Nanobody variants against the sulfurtransferase TusB

Target, TusB: MMNKSLYLLQSSFSATPAALEKLAQVYGPEDSVVLMGESVLQFQQPFLQRLDRIYVLDTDAEILAGQTSEHMQIISYAEFADLCLNYSRCIRLN

Starting nanobody: ELQLVESGGGLVQAGGSLTVSCAASGFLVSDNNMGWSRQAPGKERELVAGIILGALKGYADTVKGRFTISRDNAKNTLYLQMNSLKPEDTAMYYCARFGQDGDEIIFEADYWGQGTQVTVSG

Co-folded model of the target and the binder:
């Protein structure tokens, strides 16, 4: 059994920095994060920039208006469902 | 009272197919994240398939393309169709309900059935 968590971050633009502070306190080296909704606009925050990979749903990536980074992986809902099963739990962080 | 009752396990030859079922009572499978896990002898329980977030179907890499999860909401029953079975698929298969009320945990099993044994020979 894998001891790793998938974090789902869905916060308003203004609330996302505080949510990232909470995430940094619990985030382990085997964990991953999916940005959802307005939180995707904060993909350049220092904590997220230190990660090897961050995930963004293709429907939410539309609000980025073409802004991307190399460590950002845009995924479909089908890929998201498969991704969830690779983790021992999936946690909504707000 | 909440119950999950698995059935349909058995002995099957490698390359064969088998469908296991899970009858739920006390709650609607359509309203919950549902899935299947398995536990082989001497190993930890692992998730193999799920129907999550309304209708999204996800699979572990080890079973993709061979296993299909489905549900029949009128019968309140979850299914796992297993094709191209391998000896490595031998395990006790458990039906699970995932997710609790609240905002912090979306996908962690909160109830399990008793399991049904699937044994793949050859």
């Amino acid at each position: 059994m894998m001891n790793k968590s998938l974090y789902l971050l869905q916060s308003s633009f203004s609330a996302t920095p505080a949510a990232l502070e909470k995430l940094a306190q619990v985030y382990g080296p085997e964990d991953s994060v999916v940005l959802m909704g307005e939180s995707v606009l904060q993909f350049q925050q220092p904590f997220l920039q230190r990660l090897d990979r961050i995930y963004v749903l293709d429907t939410d990536a539309e609000i980025l208006a073409g802004q991307t980074s190399e460590h950002m992986q845009i995924i479909s809902y089908a890929e998201f469902a498969d991704l969830c099963l690779n983790y021992s739990r999936c946690i909504r962080l707000n | 009272e909440l119950q999950l009752v698995e059935s349909g396990g058995g002995l099957v030859q490698a390359g064969g197919s088998l469908t296991v079922s899970c009858a739920a009572s006390g709650f609607l499978v359509s309203d919950n994240n549902m899935g299947w896990s398995r536990q082989a002898p001497g190993k930890e329980r692992e998730l193999v398939a799920g129907i999550i977030l309304g209708a999204l179907k996800g699979y572990a890499d080890t079973v993709k393309g061979r296993f299909t999860i489905s549900r029949d909401n009128a019968k309140n029953t979850l299914y796992l169709q297993m094709n191209s079975l391998k000896p490595e698929d031998t395990a006790m298969y458990y039906c699970a309900r995932f997710g609790q009320d609240g905002d912090e945990i979306i996908f962690e099993a909160d109830y399990w059935g008793q399991g049904t044994q699937v044994t793949v020979s050859g």

The site on TusB comprises a helix spanning Tyr77 to Leu85, a short loop including Ser88, and a strand from Arg89 to Arg92. In the starting binder, CDR2 faces the helix: Ile52 rests on target Cys84, Leu53 on target Phe80, and Leu56 on target Tyr77 and Phe80. Binder Tyr59 and Lys64 engage target Asp82 through a backbone hydrogen bond and a salt bridge, respectively, while Phe107 of CDR3 lies against target Cys90.

All structures and effects on binding here are computed estimates, untested by experiment. Numbering is sequential along each chain and follows no antibody scheme. Each candidate is made from and compared with the parent, the best design so far.

1. G58N/Y59L changes two CDR2 residues: Gly58, which grazes target Ala81, Asp82 and Leu85, and Tyr59, which hydrogen-bonds to target Asp82. Against the parent, its predicted binding is judged far worse. No reliable pose emerges. Asparagine may crowd the helix, but the two mutations cannot be separated here.

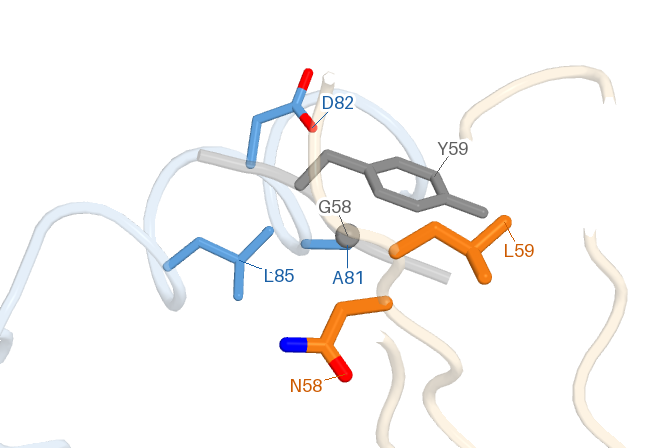
G58N/Y59L beside target Ala81, Asp82 and Leu85, with old side chains gray, new ones orange and target residues blue. These views use one predicted model apiece and draw its polar contacts as dashes; the text follows the consensus of the predictions, so the two can differ.

2. G58L/E104T replaces the same glycine and CDR3 Glu104, which lightly touches target Cys90, Ile91 and Arg92. This candidate versus the parent: it is predicted to bind far more weakly. Its placement is uncertain. Leucine could be too bulky so near the helix, though the threonine may contribute.

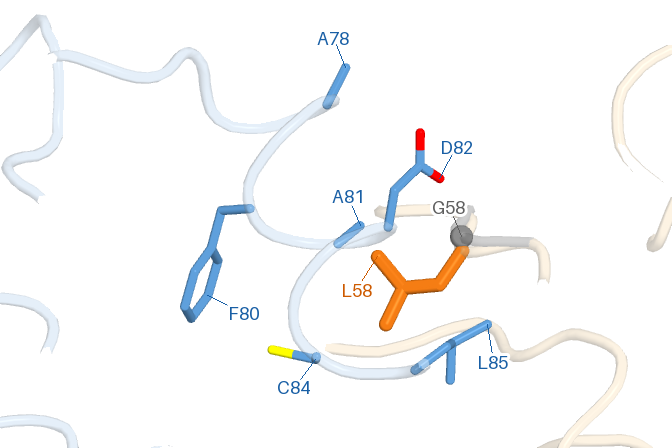
G58L laid onto the parent's pose, near target Ala81, Asp82, Cys84 and Leu85.

3. L56I/F107E alters the leucine lying on target Tyr77 and Phe80 and the phenylalanine on target Cys90. Predicted affinity shows a steep decline from the parent. No dependable complex is obtained. Putting a charge at one nonpolar contact while reshaping another probably spoils packing, with each mutation's share unknown.

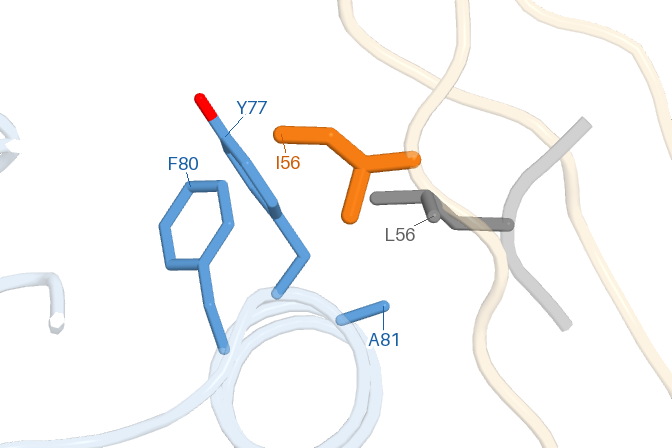
L56I beside target Tyr77, Phe80 and Ala81.

4. L53A/D103W shortens Leu53, which contacts target Phe80, and enlarges CDR3 Asp103, which skims target Arg92 and Asn94. If the binder takes on both, its engagement is expected to be severely impaired. The model finds no convincing pose. Lost hydrophobic contact, an ill-fitting tryptophan or both could be responsible.

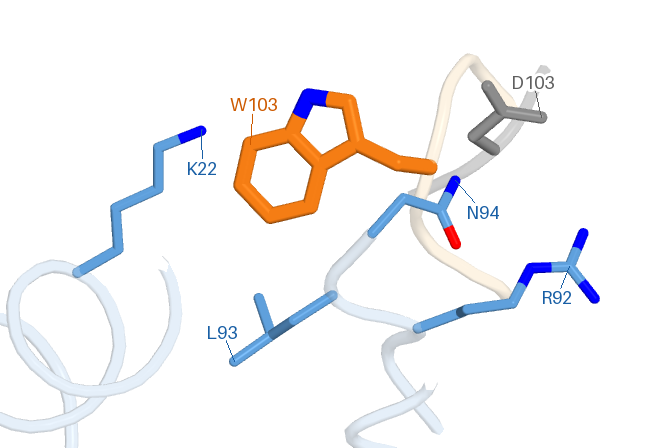
D103W beside target Lys22, Arg92, Leu93 and Asn94.

5. I52R puts a long, charged side chain where CDR2 Ile52 meets target Cys84. Its modeled binding is judged about equivalent, and the parent stays. Arg52 contacts target Cys84 and Leu85, plausibly through its aliphatic stem. Binder Leu47, Ile106 and Glu108 gain packing on target Leu85, Cys90 and Arg89, respectively, while Lys64 loses its packing on target Asp82. The added contacts bring no clear advantage.

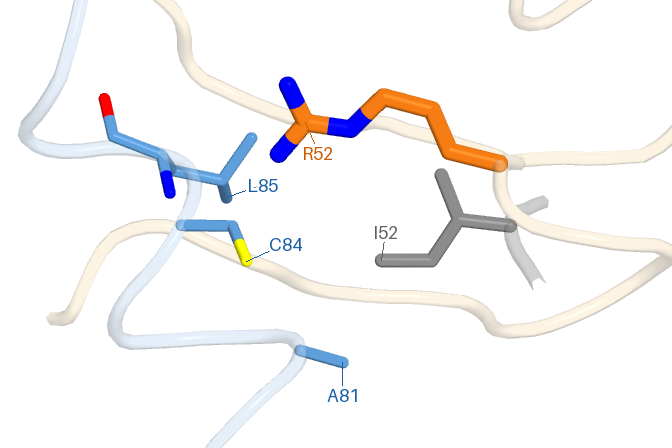
I52R beside target Ala81, Cys84 and Leu85.

6. G58Q changes only the glycine that skirts target Ala81, Asp82 and Leu85. Set beside the parent, this candidate is predicted to bind much more weakly. It has no trustworthy pose. A mutation here is thus enough by itself, perhaps because a side chain has no room or the backbone needs a conformation that favors glycine.

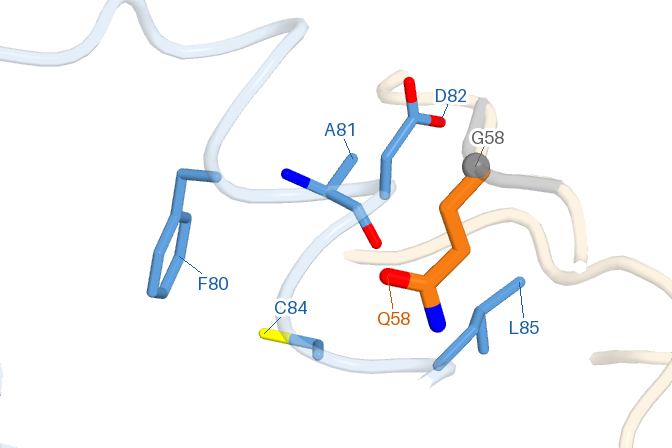
G58Q laid onto the parent's pose, near target Ala81, Asp82 and Leu85.

7. L56V trims the CDR2 leucine resting on target Tyr77 and Phe80. Computed affinity declines from the parent. The bound arrangement is unresolved, but valine, shorter and branched next to the backbone, may fail to reach the two aromatic rings.

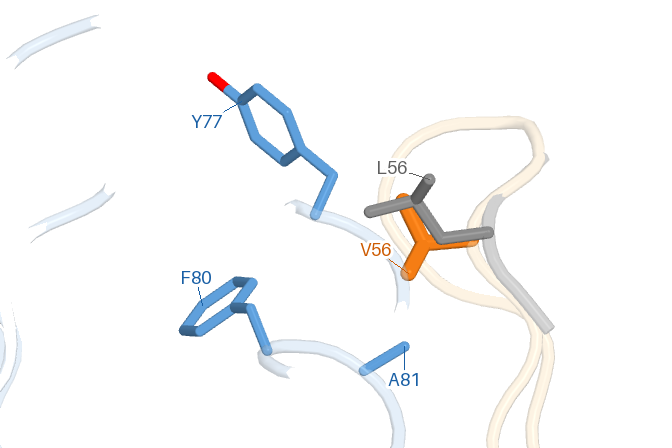
L56V laid onto the parent's pose, near target Tyr77, Phe80 and Ala81.

8. D103Y swaps the aspartate at the fringe of target Arg92 and Asn94 for an aromatic residue. With this mutation, engagement is expected to be roughly preserved, and the parent is retained. Tyr103 lies against target Arg92, and binder Phe107 gains packing and a backbone hydrogen bond with target Ser88. These gains may merely offset the loss of a negative charge near the arginine.

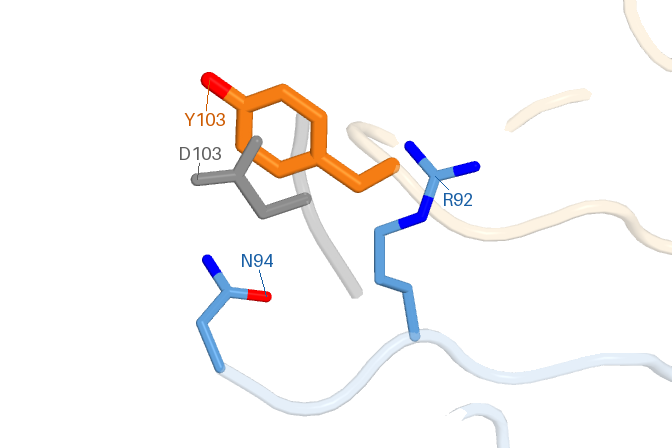
D103Y beside target Arg92 and Asn94.

9. L53F places a ring where CDR2 Leu53 touches target Phe80. Compared with the parent, its predicted binding is judged better, and it becomes the new parent. Phe53 keeps the contact with target Phe80 and also reaches Cys90, while framework Leu47 settles against target Leu85. The larger hydrophobic surface probably fills the space between helix and strand more completely.

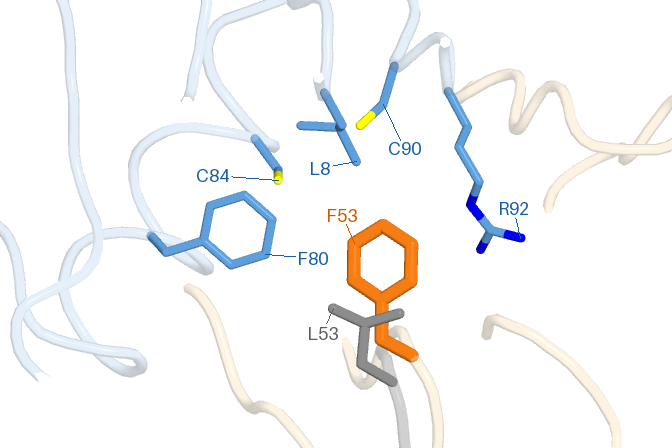
L53F among target Leu8, Phe80, Cys84, Cys90 and Arg92.

10. G58V adds a small branched side chain at the glycine bordering target Ala81, Asp82 and Leu85. This candidate versus the Phe53 parent: predicted binding is far weaker. No credible pose results. Since nonpolar valine fares as poorly as polar glutamine, space or backbone geometry seems a likelier cause than polarity.

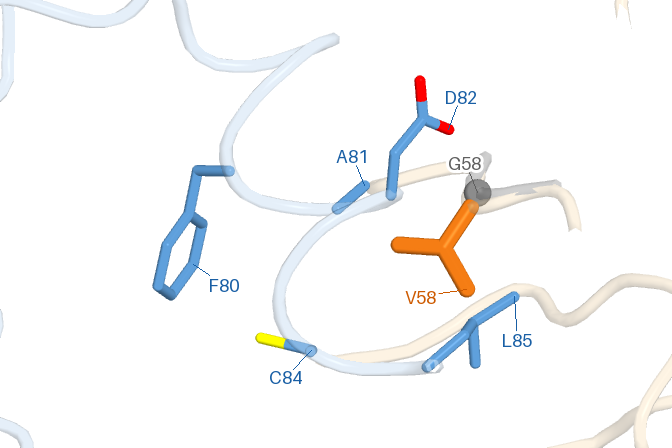
G58V laid onto the parent's pose, near target Ala81, Asp82 and Leu85.

11. G58Y/Y59H puts a ring at that helix-facing glycine and replaces the tyrosine bonded to target Asp82. Predicted affinity falls far below the parent's. The binder cannot be placed reliably. Losing Gly58 is probably sufficient to explain this, so little can be concluded about His59.

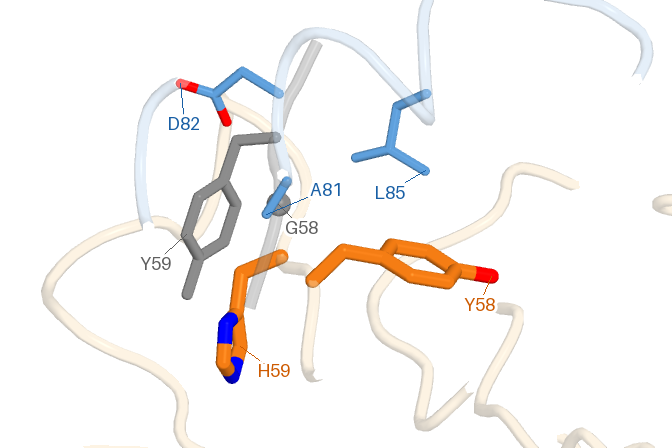
G58Y/Y59H beside target Ala81, Asp82 and Leu85.

12. K57W replaces a CDR2 lysine in glancing contact with target Ala78, Ala81 and Asp82. If the binder takes it on, engagement is expected to be greatly impaired. Trp57 touches the same residues just as lightly. Binder Ile52 loses target Ala81, and Phe53 trades target Phe80 for Arg92. Binder Asp103 gains a backbone hydrogen bond to target Arg92, and Phe107 gains contact with target Ser88. The bulky indole may unsettle CDR2 on the helix, and removing a positive charge near target Asp82 may add to the cost.

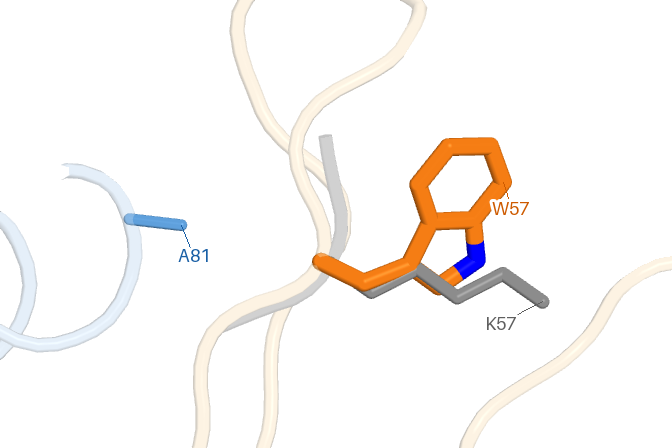
K57W beside target Ala81.

13. L56V again shortens the leucine on target Tyr77 and Phe80, now with binder Phe53 present. Its computed binding is judged far worse than the parent's. Once more no firm pose emerges, suggesting that the larger residue at 53 cannot substitute for the reach of Leu56.

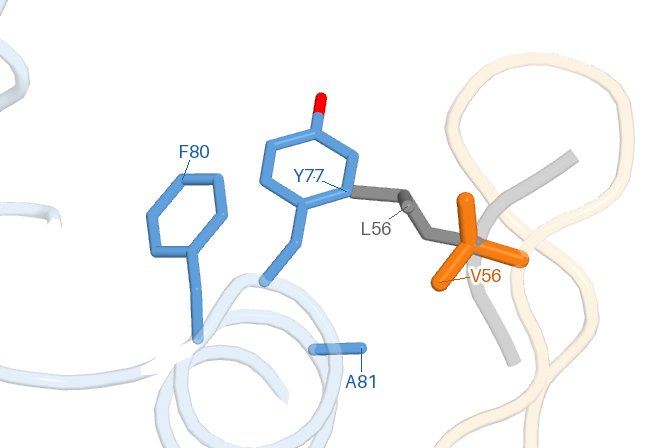
L56V beside target Tyr77, Phe80 and Ala81.

14. A109G removes a methyl group from a CDR3 residue with no persistent target contact. Versus the parent, this candidate is predicted to bind more tightly, and the mutation is carried forward. Gly109 makes no lasting contact either, but binder Asp103 gains a backbone hydrogen bond with target Arg92, and Phe107 gains packing on target Ser88. The effect is presumably indirect, with glycine letting the loop fit more easily along the strand.

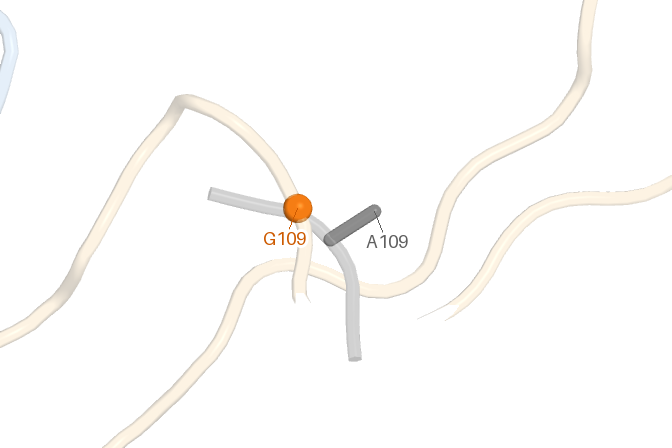
A109G, with no target residue close enough to be drawn.

15. F107G removes the ring of Phe107, a residue that in this parent covers target Cys84, Leu85, Ser88, Arg89 and Cys90 and bonds to the Ser88 backbone. Predicted affinity declines from the parent. Gly107 only brushes target Ser88 and Arg89. New backbone hydrogen bonds link binder Tyr59 and Asp61 to target Asn86, and Ile106 to target Cys90. However, binder Phe53, Asp103 and Glu104 lose packing on target Leu8, Arg92 and Ile91, respectively. The new bonds apparently cannot repay the lost packing.

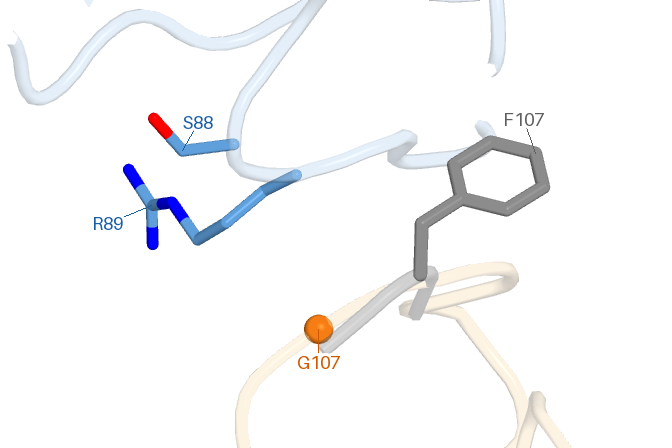
F107G near target Ser88 and Arg89, with the parent laid onto the new pose.

16. I105T/I106N makes two CDR3 residues polar: Ile105, whose backbone bonds to that of target Cys90, and Ile106, which grazes target Ser88 and Arg89. With both mutations, engagement is expected to be enhanced, and this candidate becomes the parent. Thr105 and Asn106 keep those same contacts, while binder Phe53 gains packing on target Cys90 and loses it on Leu8. The contacts do not clearly explain the gain, and neither mutation can be credited alone.

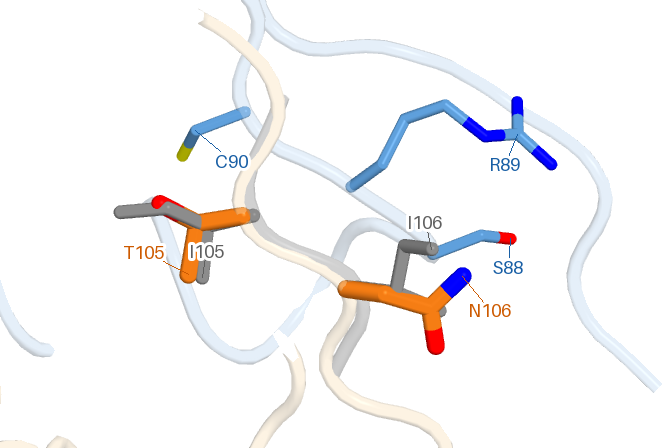
I105T/I106N beside target Ser88, Arg89 and Cys90.

17. F107D puts a short acid in place of the phenylalanine spanning target Cys84, Leu85 and Ser88 through Cys90. Against the parent, its predicted binding is judged far worse. No reliable pose remains. Aspartate gives up the ring's packing, as glycine does, and probably adds the cost of burying a charge against a largely nonpolar patch.

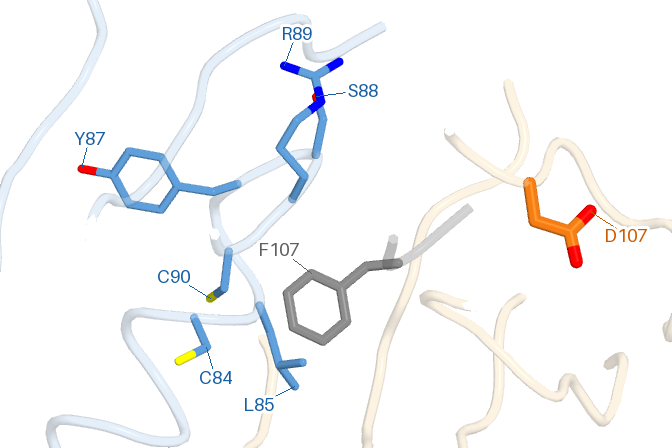
F107D laid onto the parent's pose, near target Cys84, Leu85, Ser88, Arg89 and Cys90.

The best design of the series carries L53F/I105T/I106N/A109G. It is predicted to bind far better than the start, and its interface is modeled with confidence.

Final nanobody: ELQLVESGGGLVQAGGSLTVSCAASGFLVSDNNMGWSRQAPGKERELVAGIIFGALKGYADTVKGRFTISRDNAKNTLYLQMNSLKPEDTAMYYCARFGQDGDETNFEGDYWGQGTQVTVSG

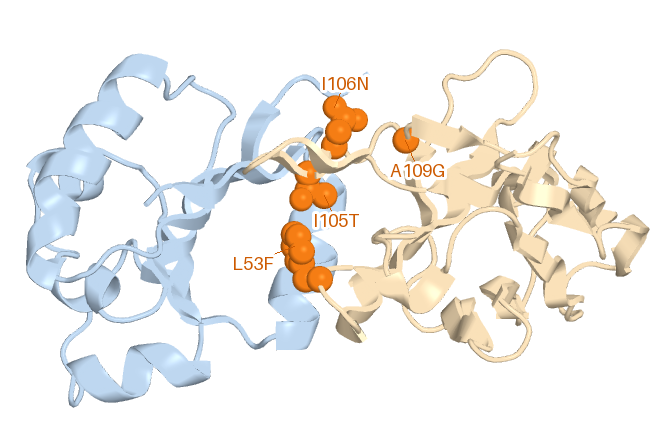
The whole final complex, with the target pale blue, the binder pale orange and side chains that differ from the start as orange spheres.

The predictions favor a binder that covers the TusB helix with hydrophobic side chains and pairs its CDR3 backbone with the neighboring strand. Phenylalanine suits position 53, bridging target Phe80 and Cys90, and position 107, over target Cys84, Leu85 and the start of the strand. Leucine suits 56, against target Tyr77 and Phe80. Binder Ile52 and Leu47 complete the helix packing, although 52 tolerates arginine.

Around this core, binder Tyr59 and Lys64 hold target Asp82, and binder Glu104 forms a salt bridge with target Arg89; none of these three is varied alone. Binder residues 103, 105 and 107 make backbone hydrogen bonds with target Arg92, Cys90 and Ser88, respectively. In this loop, the predictions accept aspartate or tyrosine at 103 and favor Gly109 and the Thr105/Asn106 pair. They argue against adding a side chain at 58, shortening 56 to valine, placing tryptophan at 57, and replacing the ring at 107 with glycine or an acid.